# Mutating a minibinder against a Spirochaetales stress responsive protein

The target is a stress responsive protein from Spirochaetales.

Target sequence: MISHNVFFELKNDSEEAVSKLISECHKYLKPIEGIIYFIAGSMHEEHDRDVNVRDYHVATHVTFRNQEAHDKYQIHPLHNEFAERNKDNWKSVRVFDWLPDYNC

Starting binder sequence: SRYRRSEIRDAYEAMRDSAEDYATPDERAEMERLASLALRKLDEGDADAAERYMKQLMRLYARILDRAEERN

Backbone model:
Amino acid sequence: MISHNVFFELKNDSEEAVSKLISECHKYLKPIEGIIYFIAGSMHEEHDRDVNVRDYHVATHVTFRNQEAHDKYQIHPLHNEFAERNKDNWKSVRVFDWLPDYNC
Amino acid sequence: SRYRRSEIRDAYEAMRDSAEDYATPDERAEMERLASLALRKLDEGDADAAERYMKQLMRLYARILDRAEERN
């Protein structure tokens, strides 16, 4: 199982632009096959401890069953359309991939 | 080619299933027609035409979902 987390910092960070990117995630990313769990949302501004990363506007979390599902997602036509439509407003994109532990 | 046959089929199925509750019968038929045209052009070796049909399919899909979103 792979946890794939992406944090988008936007050039235009208006509420409208944030809502639009979240809607685009639901339209173009969520329907892709092989996803166990999908959620997208905005940065929680009330959490402002020194360890909180706050220099982003939208996050996506995607859980994949395995490497093959992740690899197919990355080259999926809907994923490519998502990137083509939205990349001009991305100031930075940071990806955190990690392996969930089944031993609990 | 930009897309393999399996990628076109997988993308069509994802869009079809996601739009199922919102698409009209005519829109469902047009989605299927565009996907079939993309596959046929790919089989003929015309990758540019296959990609153009896939873009048309994705535009129709976006239109269906945008309409559903506006009603909510």

All structures and outcomes here are computed predictions, and none is an experimental measurement.

## Variant 1

Problem: In the starting binder, the first template, Ala11, Ala14 and Leu65 rest against target Pro77, Pro31 and Lys27, respectively, while Lys55 forms salt bridges with target Glu81 and Glu84. What does A11R/A14K/K55H/L65F do?

Solution: It ranks far worse and is discarded. No reliable binding pose emerges. Crowding at the alanine sites and loss of the lysine's charge are both plausible causes.

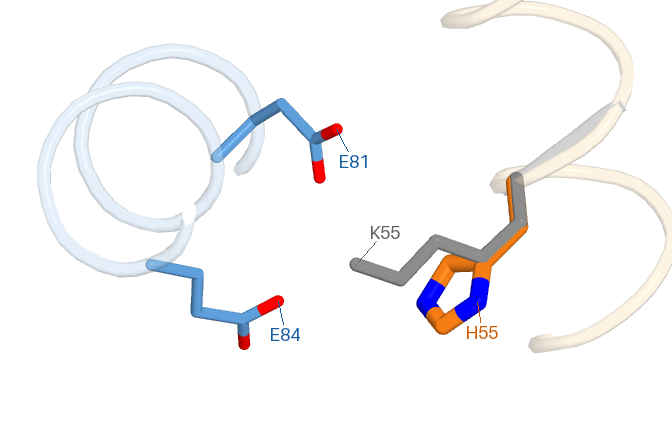
K55H, overlaid on the template's pose near target Glu81 and Glu84, with the old side chain gray, the new one orange and target residues blue. Each close-up shows one of several predicted models, with close polar atoms joined by dashes; the description keeps to bonds found in a majority of the models.

## Variant 2

Problem: Ser18, in the binder's first helix, touches target Pro31. How does S18Y compare with the template?

Solution: It ranks about the same, so the template stays. Tyr18 lies against target His26, Lys30 and Pro31 and hydrogen-bonds to the His26 backbone. Losses elsewhere may offset this: binder Arg2 gives up its salt bridge to target Glu84, and binder Met58 leaves target Leu78.

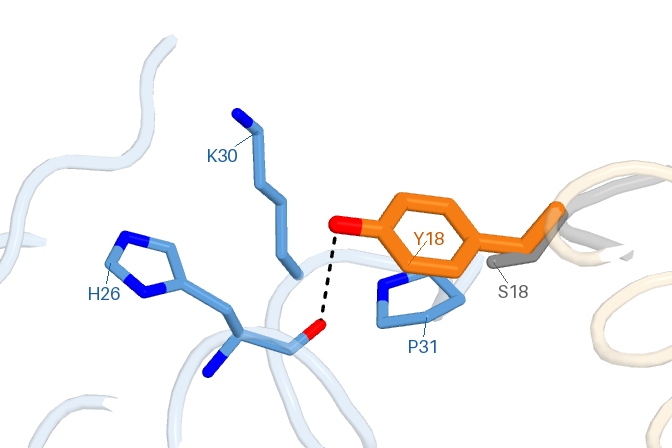
S18Y beside target His26, Lys30 and Pro31.

## Variant 3

Problem: Binder Tyr3, in the opening loop, and Ala11 both touch target Pro77. Binder Ala14 meets target Pro31, and binder Glu69 hydrogen-bonds to target Ser23. What follows from Y3V/A11V/A14M/E69Y?

Solution: The set is predicted to be very harmful and is dropped. The binder cannot be placed with confidence. Larger residues may not fit against the prolines, but no single mutation can be blamed.

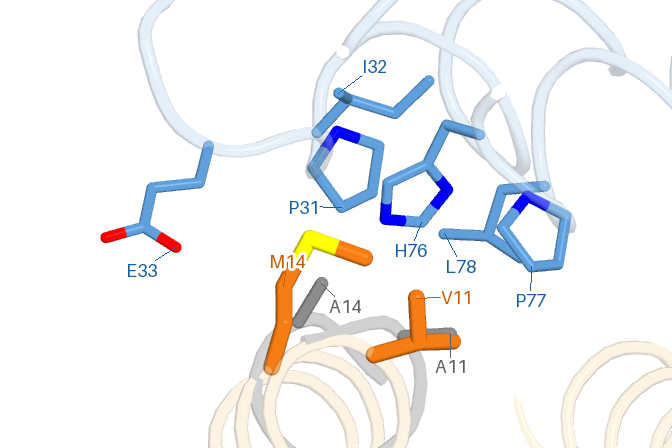
A14M and A11V with target Pro31, Ile32, Glu33, His76, Pro77 and Leu78.

## Variant 4

Problem: In the binder's first helix, Ser6 has no lasting contact with the target, and Ser18 touches target Pro31. How does S6E/S18Y fare?

Solution: This pair ranks better and becomes the template. Glu6 forms a salt bridge with target Lys72 and Tyr18 rests on target Pro31, while binder Arg2 loses its bridge to target Glu84. Since S18Y alone changes little, S6E appears to make the difference, at least alongside Tyr18. That does not establish the new salt bridge as the cause.

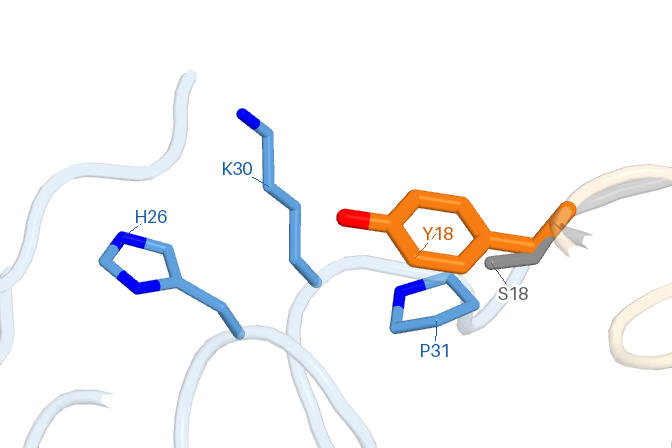
S18Y in the double mutant, with target His26, Lys30 and Pro31.

## Variant 5

Problem: Met54, in the binder's third helix, only grazes target Pro77. What is the effect of M54L?

Solution: The mutation is predicted to stabilize the complex greatly and is carried forward. Leu54 packs against target Pro77, binder Tyr3 gains a hydrogen bond to target Asn80, and binder Tyr18 reaches target Lys30. Leucine is branched and less flexible than methionine, so it may seat the helices better against the target.

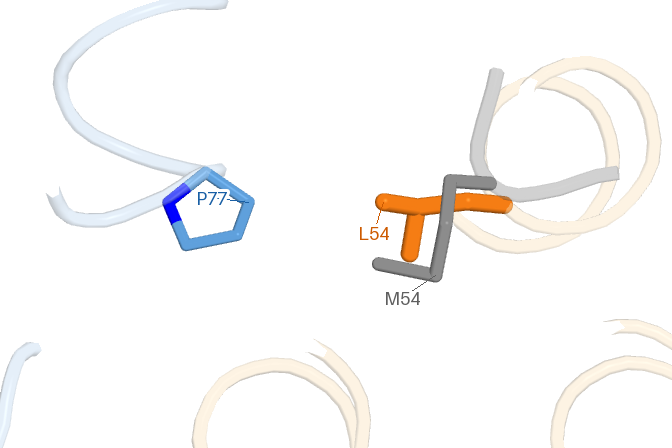
M54L next to target Pro77.

## Variant 6

Problem: Binder Glu7 and Ala11, one helical turn apart, both lie against target Pro77. Where does E7M/A11R rank?

Solution: It ranks far worse than the template, which is retained. There is no dependable pose to inspect. Arginine may be too large for the alanine's space, although E7M could also contribute.

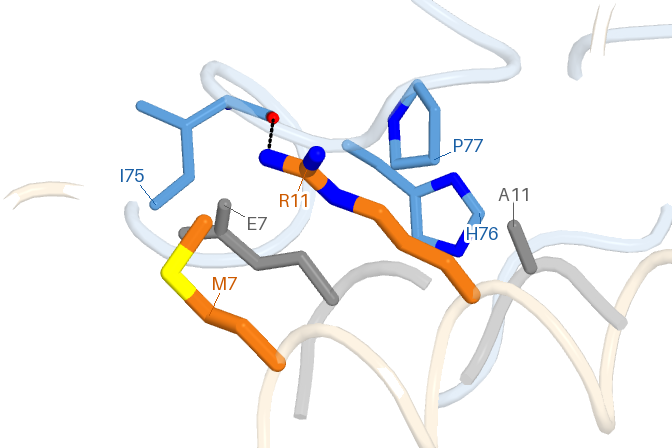
A11R and E7M near target Ile75, His76 and Pro77.

## Variant 7

Problem: Binder Glu7 touches target Pro77. The binder's Arg4 and Asn72, in loops, and Glu44, in the second helix, make no consistent target contact. What does R4S/E7Q/E44Q/N72Q do?

Solution: The combination is predicted to be helpful, and all four mutations enter the template. Gln7 stays against target Pro77 and adds a hydrogen bond to the backbone of target Ile75. Unlike glutamate, glutamine can donate a hydrogen bond to a backbone carbonyl. The other new residues still do not engage the target, but the gain cannot be assigned to any one mutation.

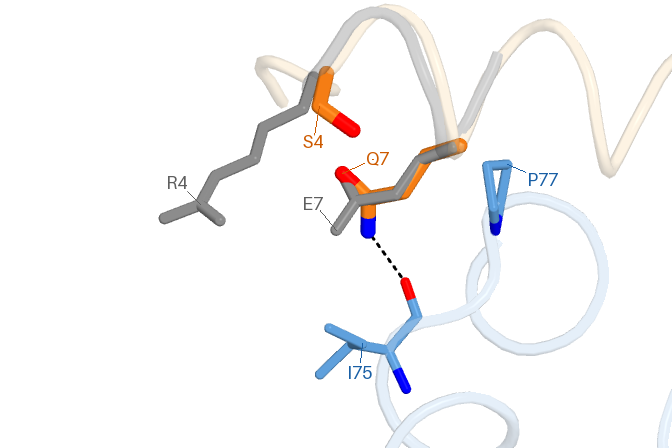
E7Q and R4S, with target Ile75 and Pro77.

## Variant 8

Problem: Binder Glu6 pairs with target Lys72. What happens when E6R reverses its charge?

Solution: The reversal is predicted to be harmless, ranking about level, and the template keeps Glu6. Arg6 replaces the salt bridge with a positive charge near target Lys72. The bridge therefore seems to matter little, and the contacts leave the gain in variant 4 unexplained.

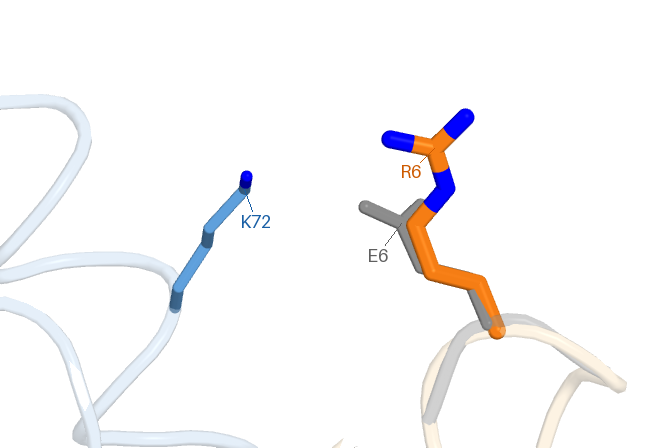
E6R beside target Lys72.

## Variant 9

Problem: Binder Gln7 bonds to the target's Ile75 backbone and touches its Pro77, while binder Met58 lies across target Pro77, Leu78 and Glu81. How does Q7W/M58I fare?

Solution: The pair is predicted to destabilize the complex severely and is set aside. Trp7 touches target Lys72, Ile75, His76 and Pro77 but lacks the backbone bond. Ile58 reaches only target Glu81, and binder Glu6 loses its salt bridge. Tryptophan's broader contact apparently cannot make up for these combined losses.

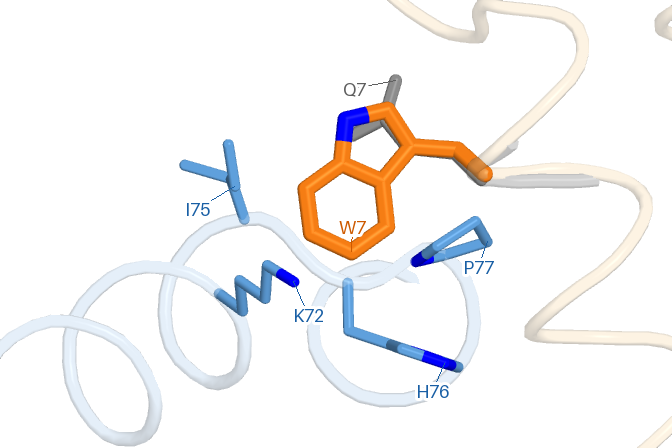
Q7W among target Lys72, Ile75, His76 and Pro77.

## Variant 10

Problem: Binder Glu6 pairs with target Lys72, and Gln7 engages target Ile75 and Pro77. Binder Ala14 sits on target Pro31, and Ala62 brushes target Lys27 and Tyr28. What comes of E6D/Q7T/A14K/A62L?

Solution: The variant ranks far worse and is not kept. Its placement on the target is uncertain. Shorter residues at 6 and 7 may miss their partners, while larger ones at 14 and 62 may force the surfaces apart.

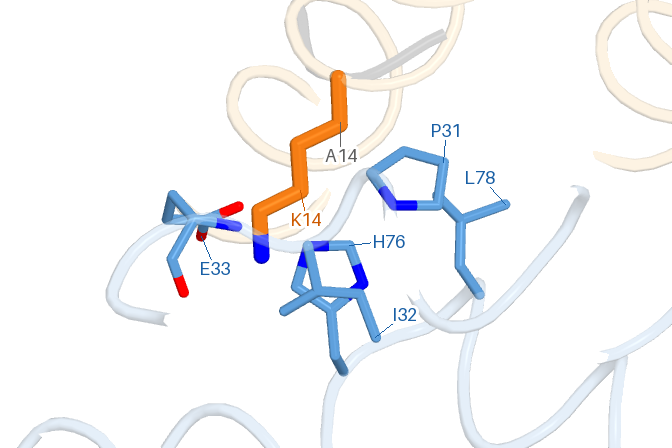
A14K, overlaid on the template's pose, with target Pro31, Ile32, Glu33, His76 and Leu78.

## Variant 11

Problem: From the third helix, binder Lys55 forms salt bridges with target Glu81 and Glu84. What does K55L change?

Solution: This mutation is predicted to be very harmful, so lysine stays. Leu55 only skims target Glu81, and binder Tyr61 stops packing against target Lys27. A shorter, uncharged side chain cannot pair with the glutamates, which probably explains the drop.

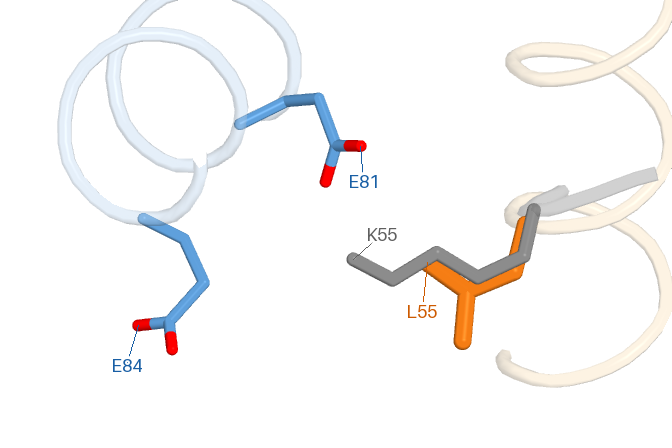
K55L opposite target Glu81 and Glu84.

## Variant 12

Problem: Binder Tyr3 touches target Pro77 and hydrogen-bonds to target Asn80, and Glu6 pairs with target Lys72. Binder Asp10 lies against the similarly charged target Glu33, and Glu69 bonds to target Ser23. How does Y3R/E6A/D10N/E69N compare?

Solution: It ranks far worse, leaving the template unchanged, and yields no trustworthy pose. Any relief of repulsion at position 10 may be outweighed by disturbing contacts at both ends of the binder chain.

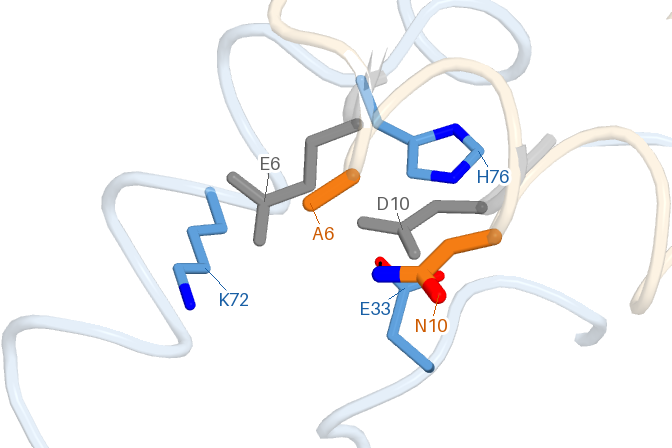
D10N and E6A with target Glu33, Lys72 and His76.

## Variant 13

Problem: Binder Glu6 pairs with target Lys72, Gln7 engages target Ile75 and Pro77, Asp10 adjoins target Glu33, and Lys55 bridges target Glu81 and Glu84. What results from E6S/Q7E/D10S/K55R?

Solution: Strong destabilization of the complex is predicted, and the template stands. Ser6 has no steady partner, Glu7 touches target Pro77 without the backbone bond, and Arg55 bridges only target Glu81. Binder Tyr18 and Tyr61 also lose packing. These losses seem to outweigh a new hydrogen bond from Ser10 to target His76 and a salt bridge from binder Glu69 to target Lys27.

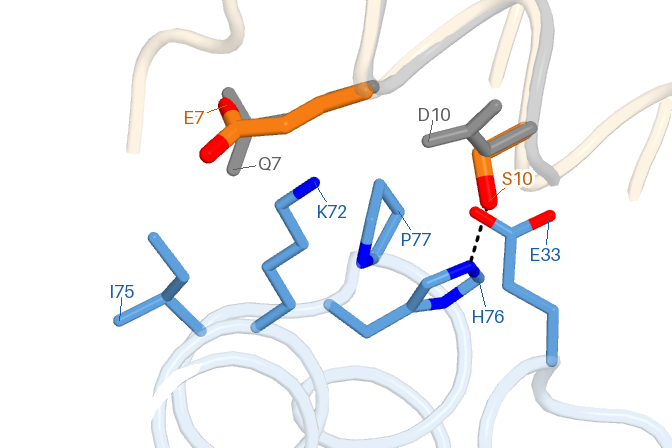
D10S and Q7E near target Glu33, Lys72, Ile75, His76 and Pro77.

## Variant 14

Problem: The methyl group of binder Ala11 sits by target Pro77. What does A11K do on its own?

Solution: It ranks far worse and is rejected. No convincing bound arrangement is found. The site probably lacks room for a long, charged side chain, which fits the results of the earlier variants that enlarge residue 11.

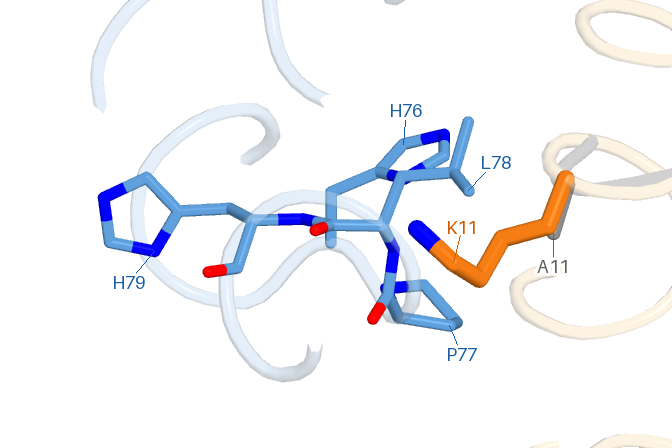
A11K, overlaid on the template's pose, with target His76, Pro77, Leu78 and His79.

## Variant 15

Problem: Binder Glu6 pairs with target Lys72, and Ala11 touches target Pro77. Binder Tyr61 lies along target Lys27 and bonds to its backbone, while binder Asp66 pairs with its charge. How does E6D/A11E/Y61F/D66V fare?

Solution: Together the mutations are predicted to be highly harmful, and none is kept. The pose is unresolved. Phenylalanine lacks tyrosine's hydroxyl, valine lacks aspartate's charge, and residue 11 grows again, so several causes are possible.

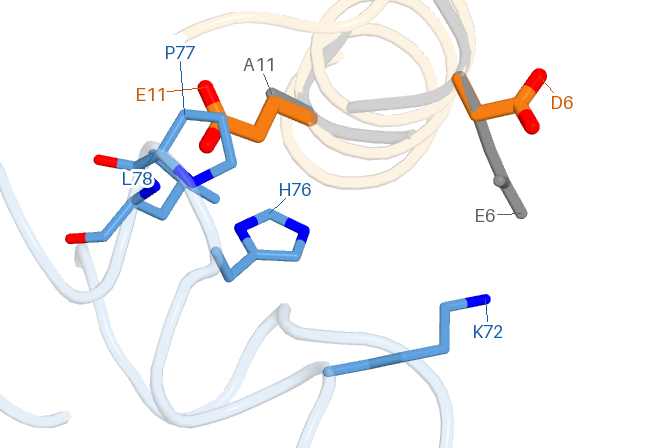
A11E and E6D, overlaid on the template's pose, with target Lys72, His76, Pro77 and Leu78.

## Variant 16

Problem: Binder Met58, in the third helix, contacts target Pro77, Leu78 and Glu81. What is the effect of M58W?

Solution: Tryptophan is predicted to destabilize the complex greatly, so methionine remains. The binder no longer has a well-defined position. A rigid double ring likely cannot follow a surface that accommodates methionine's slim, flexible chain.

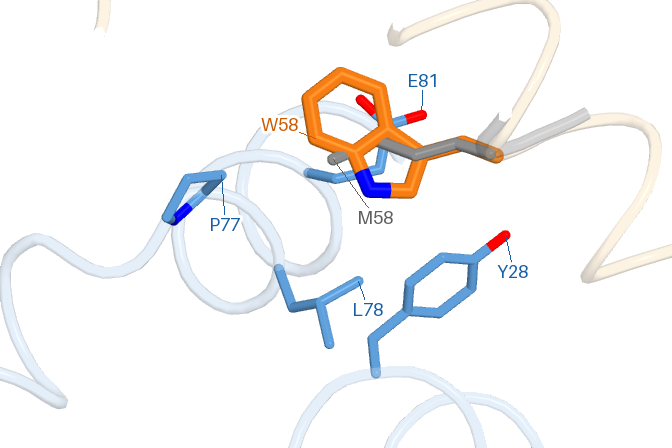
M58W with target Tyr28, Pro77, Leu78 and Glu81.

## Variant 17

Problem: Binder Lys55 pairs with target Glu81 and Glu84. Where does K55E rank?

Solution: It ranks far worse and is not adopted. Glu55 makes no lasting target contact. Binder Tyr18 and Tyr61 lose their packing against target Lys30 and Lys27, respectively, although binder Glu69 gains a bridge to the latter. Repulsion may contribute, but K55L suggests that losing the lysine is already costly.

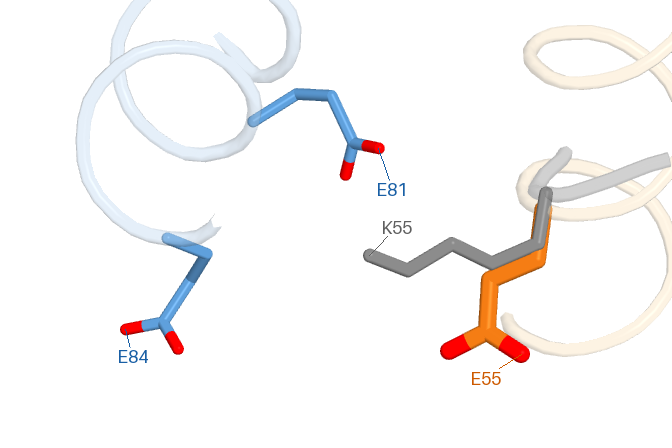
K55E opposite target Glu81 and Glu84.

## Variant 18

Problem: Binder Gln7 hydrogen-bonds to the backbone of target Ile75 and rests on target Pro77. What does Q7G do?

Solution: Glycine is predicted to be very harmful, and Gln7 stays. Gly7 scarcely reaches target Pro77, the backbone bond disappears, and binder Tyr3 loses its bond to target Asn80. Besides removing the side chain, glycine may loosen the start of the first helix.

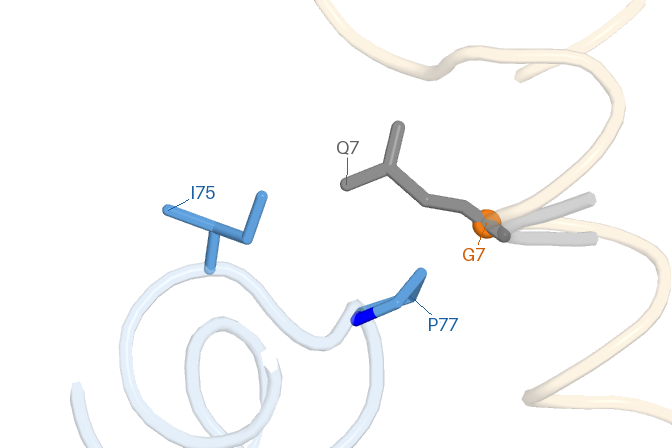
Q7G beside target Ile75 and Pro77.

## The resulting design

The best design overall is variant 7, which carries R4S/S6E/E7Q/S18Y/E44Q/M54L/N72Q. It ranks far better than the starting binder, and its interface is predicted with confidence.

Final sequence: SRYSREQIRDAYEAMRDYAEDYATPDERAEMERLASLALRKLDQGDADAAERYLKQLMRLYARILDRAEERQ

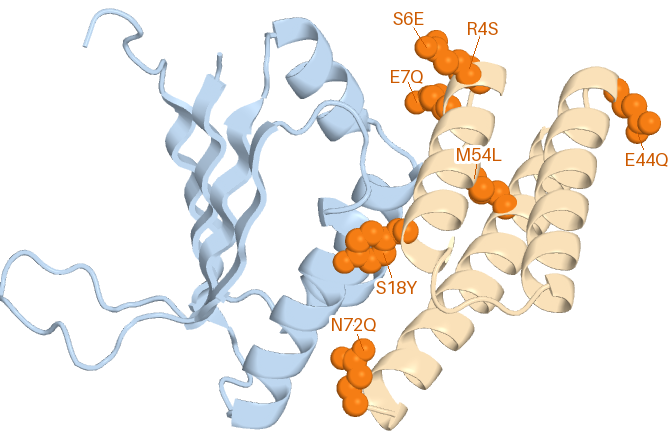
The whole final complex, with the target pale blue, the binder pale orange and side chains that differ from the start as orange spheres.

## What this target wants from a binder

The predictions favor a close fit of the binder's first and third helices around target Pro77, Leu78 and Pro31. On the binder, that means a small alanine at 11 and probably at 14, a flexible methionine at 58, and leucine at 54. M54L gives the largest predicted gain, although Leu54 is not among the final design's steady contacts.

Among polar groups, they favor lysine at 55, facing target Glu81 and Glu84, and glutamine at 7, reaching the backbone of target Ile75. The final model also sets binder Tyr3 against target Pro77 and Asn80, binder Tyr18 against target His26, Lys30 and Pro31, and binder Tyr61, Leu65 and Asp66 around target Lys27, though no variant shows an individual benefit for these. Position 6 tolerates either charge.

The predictions argue against bulk at 11, tryptophan at 58, glycine at 7, and a hydrophobic or acidic residue at 55.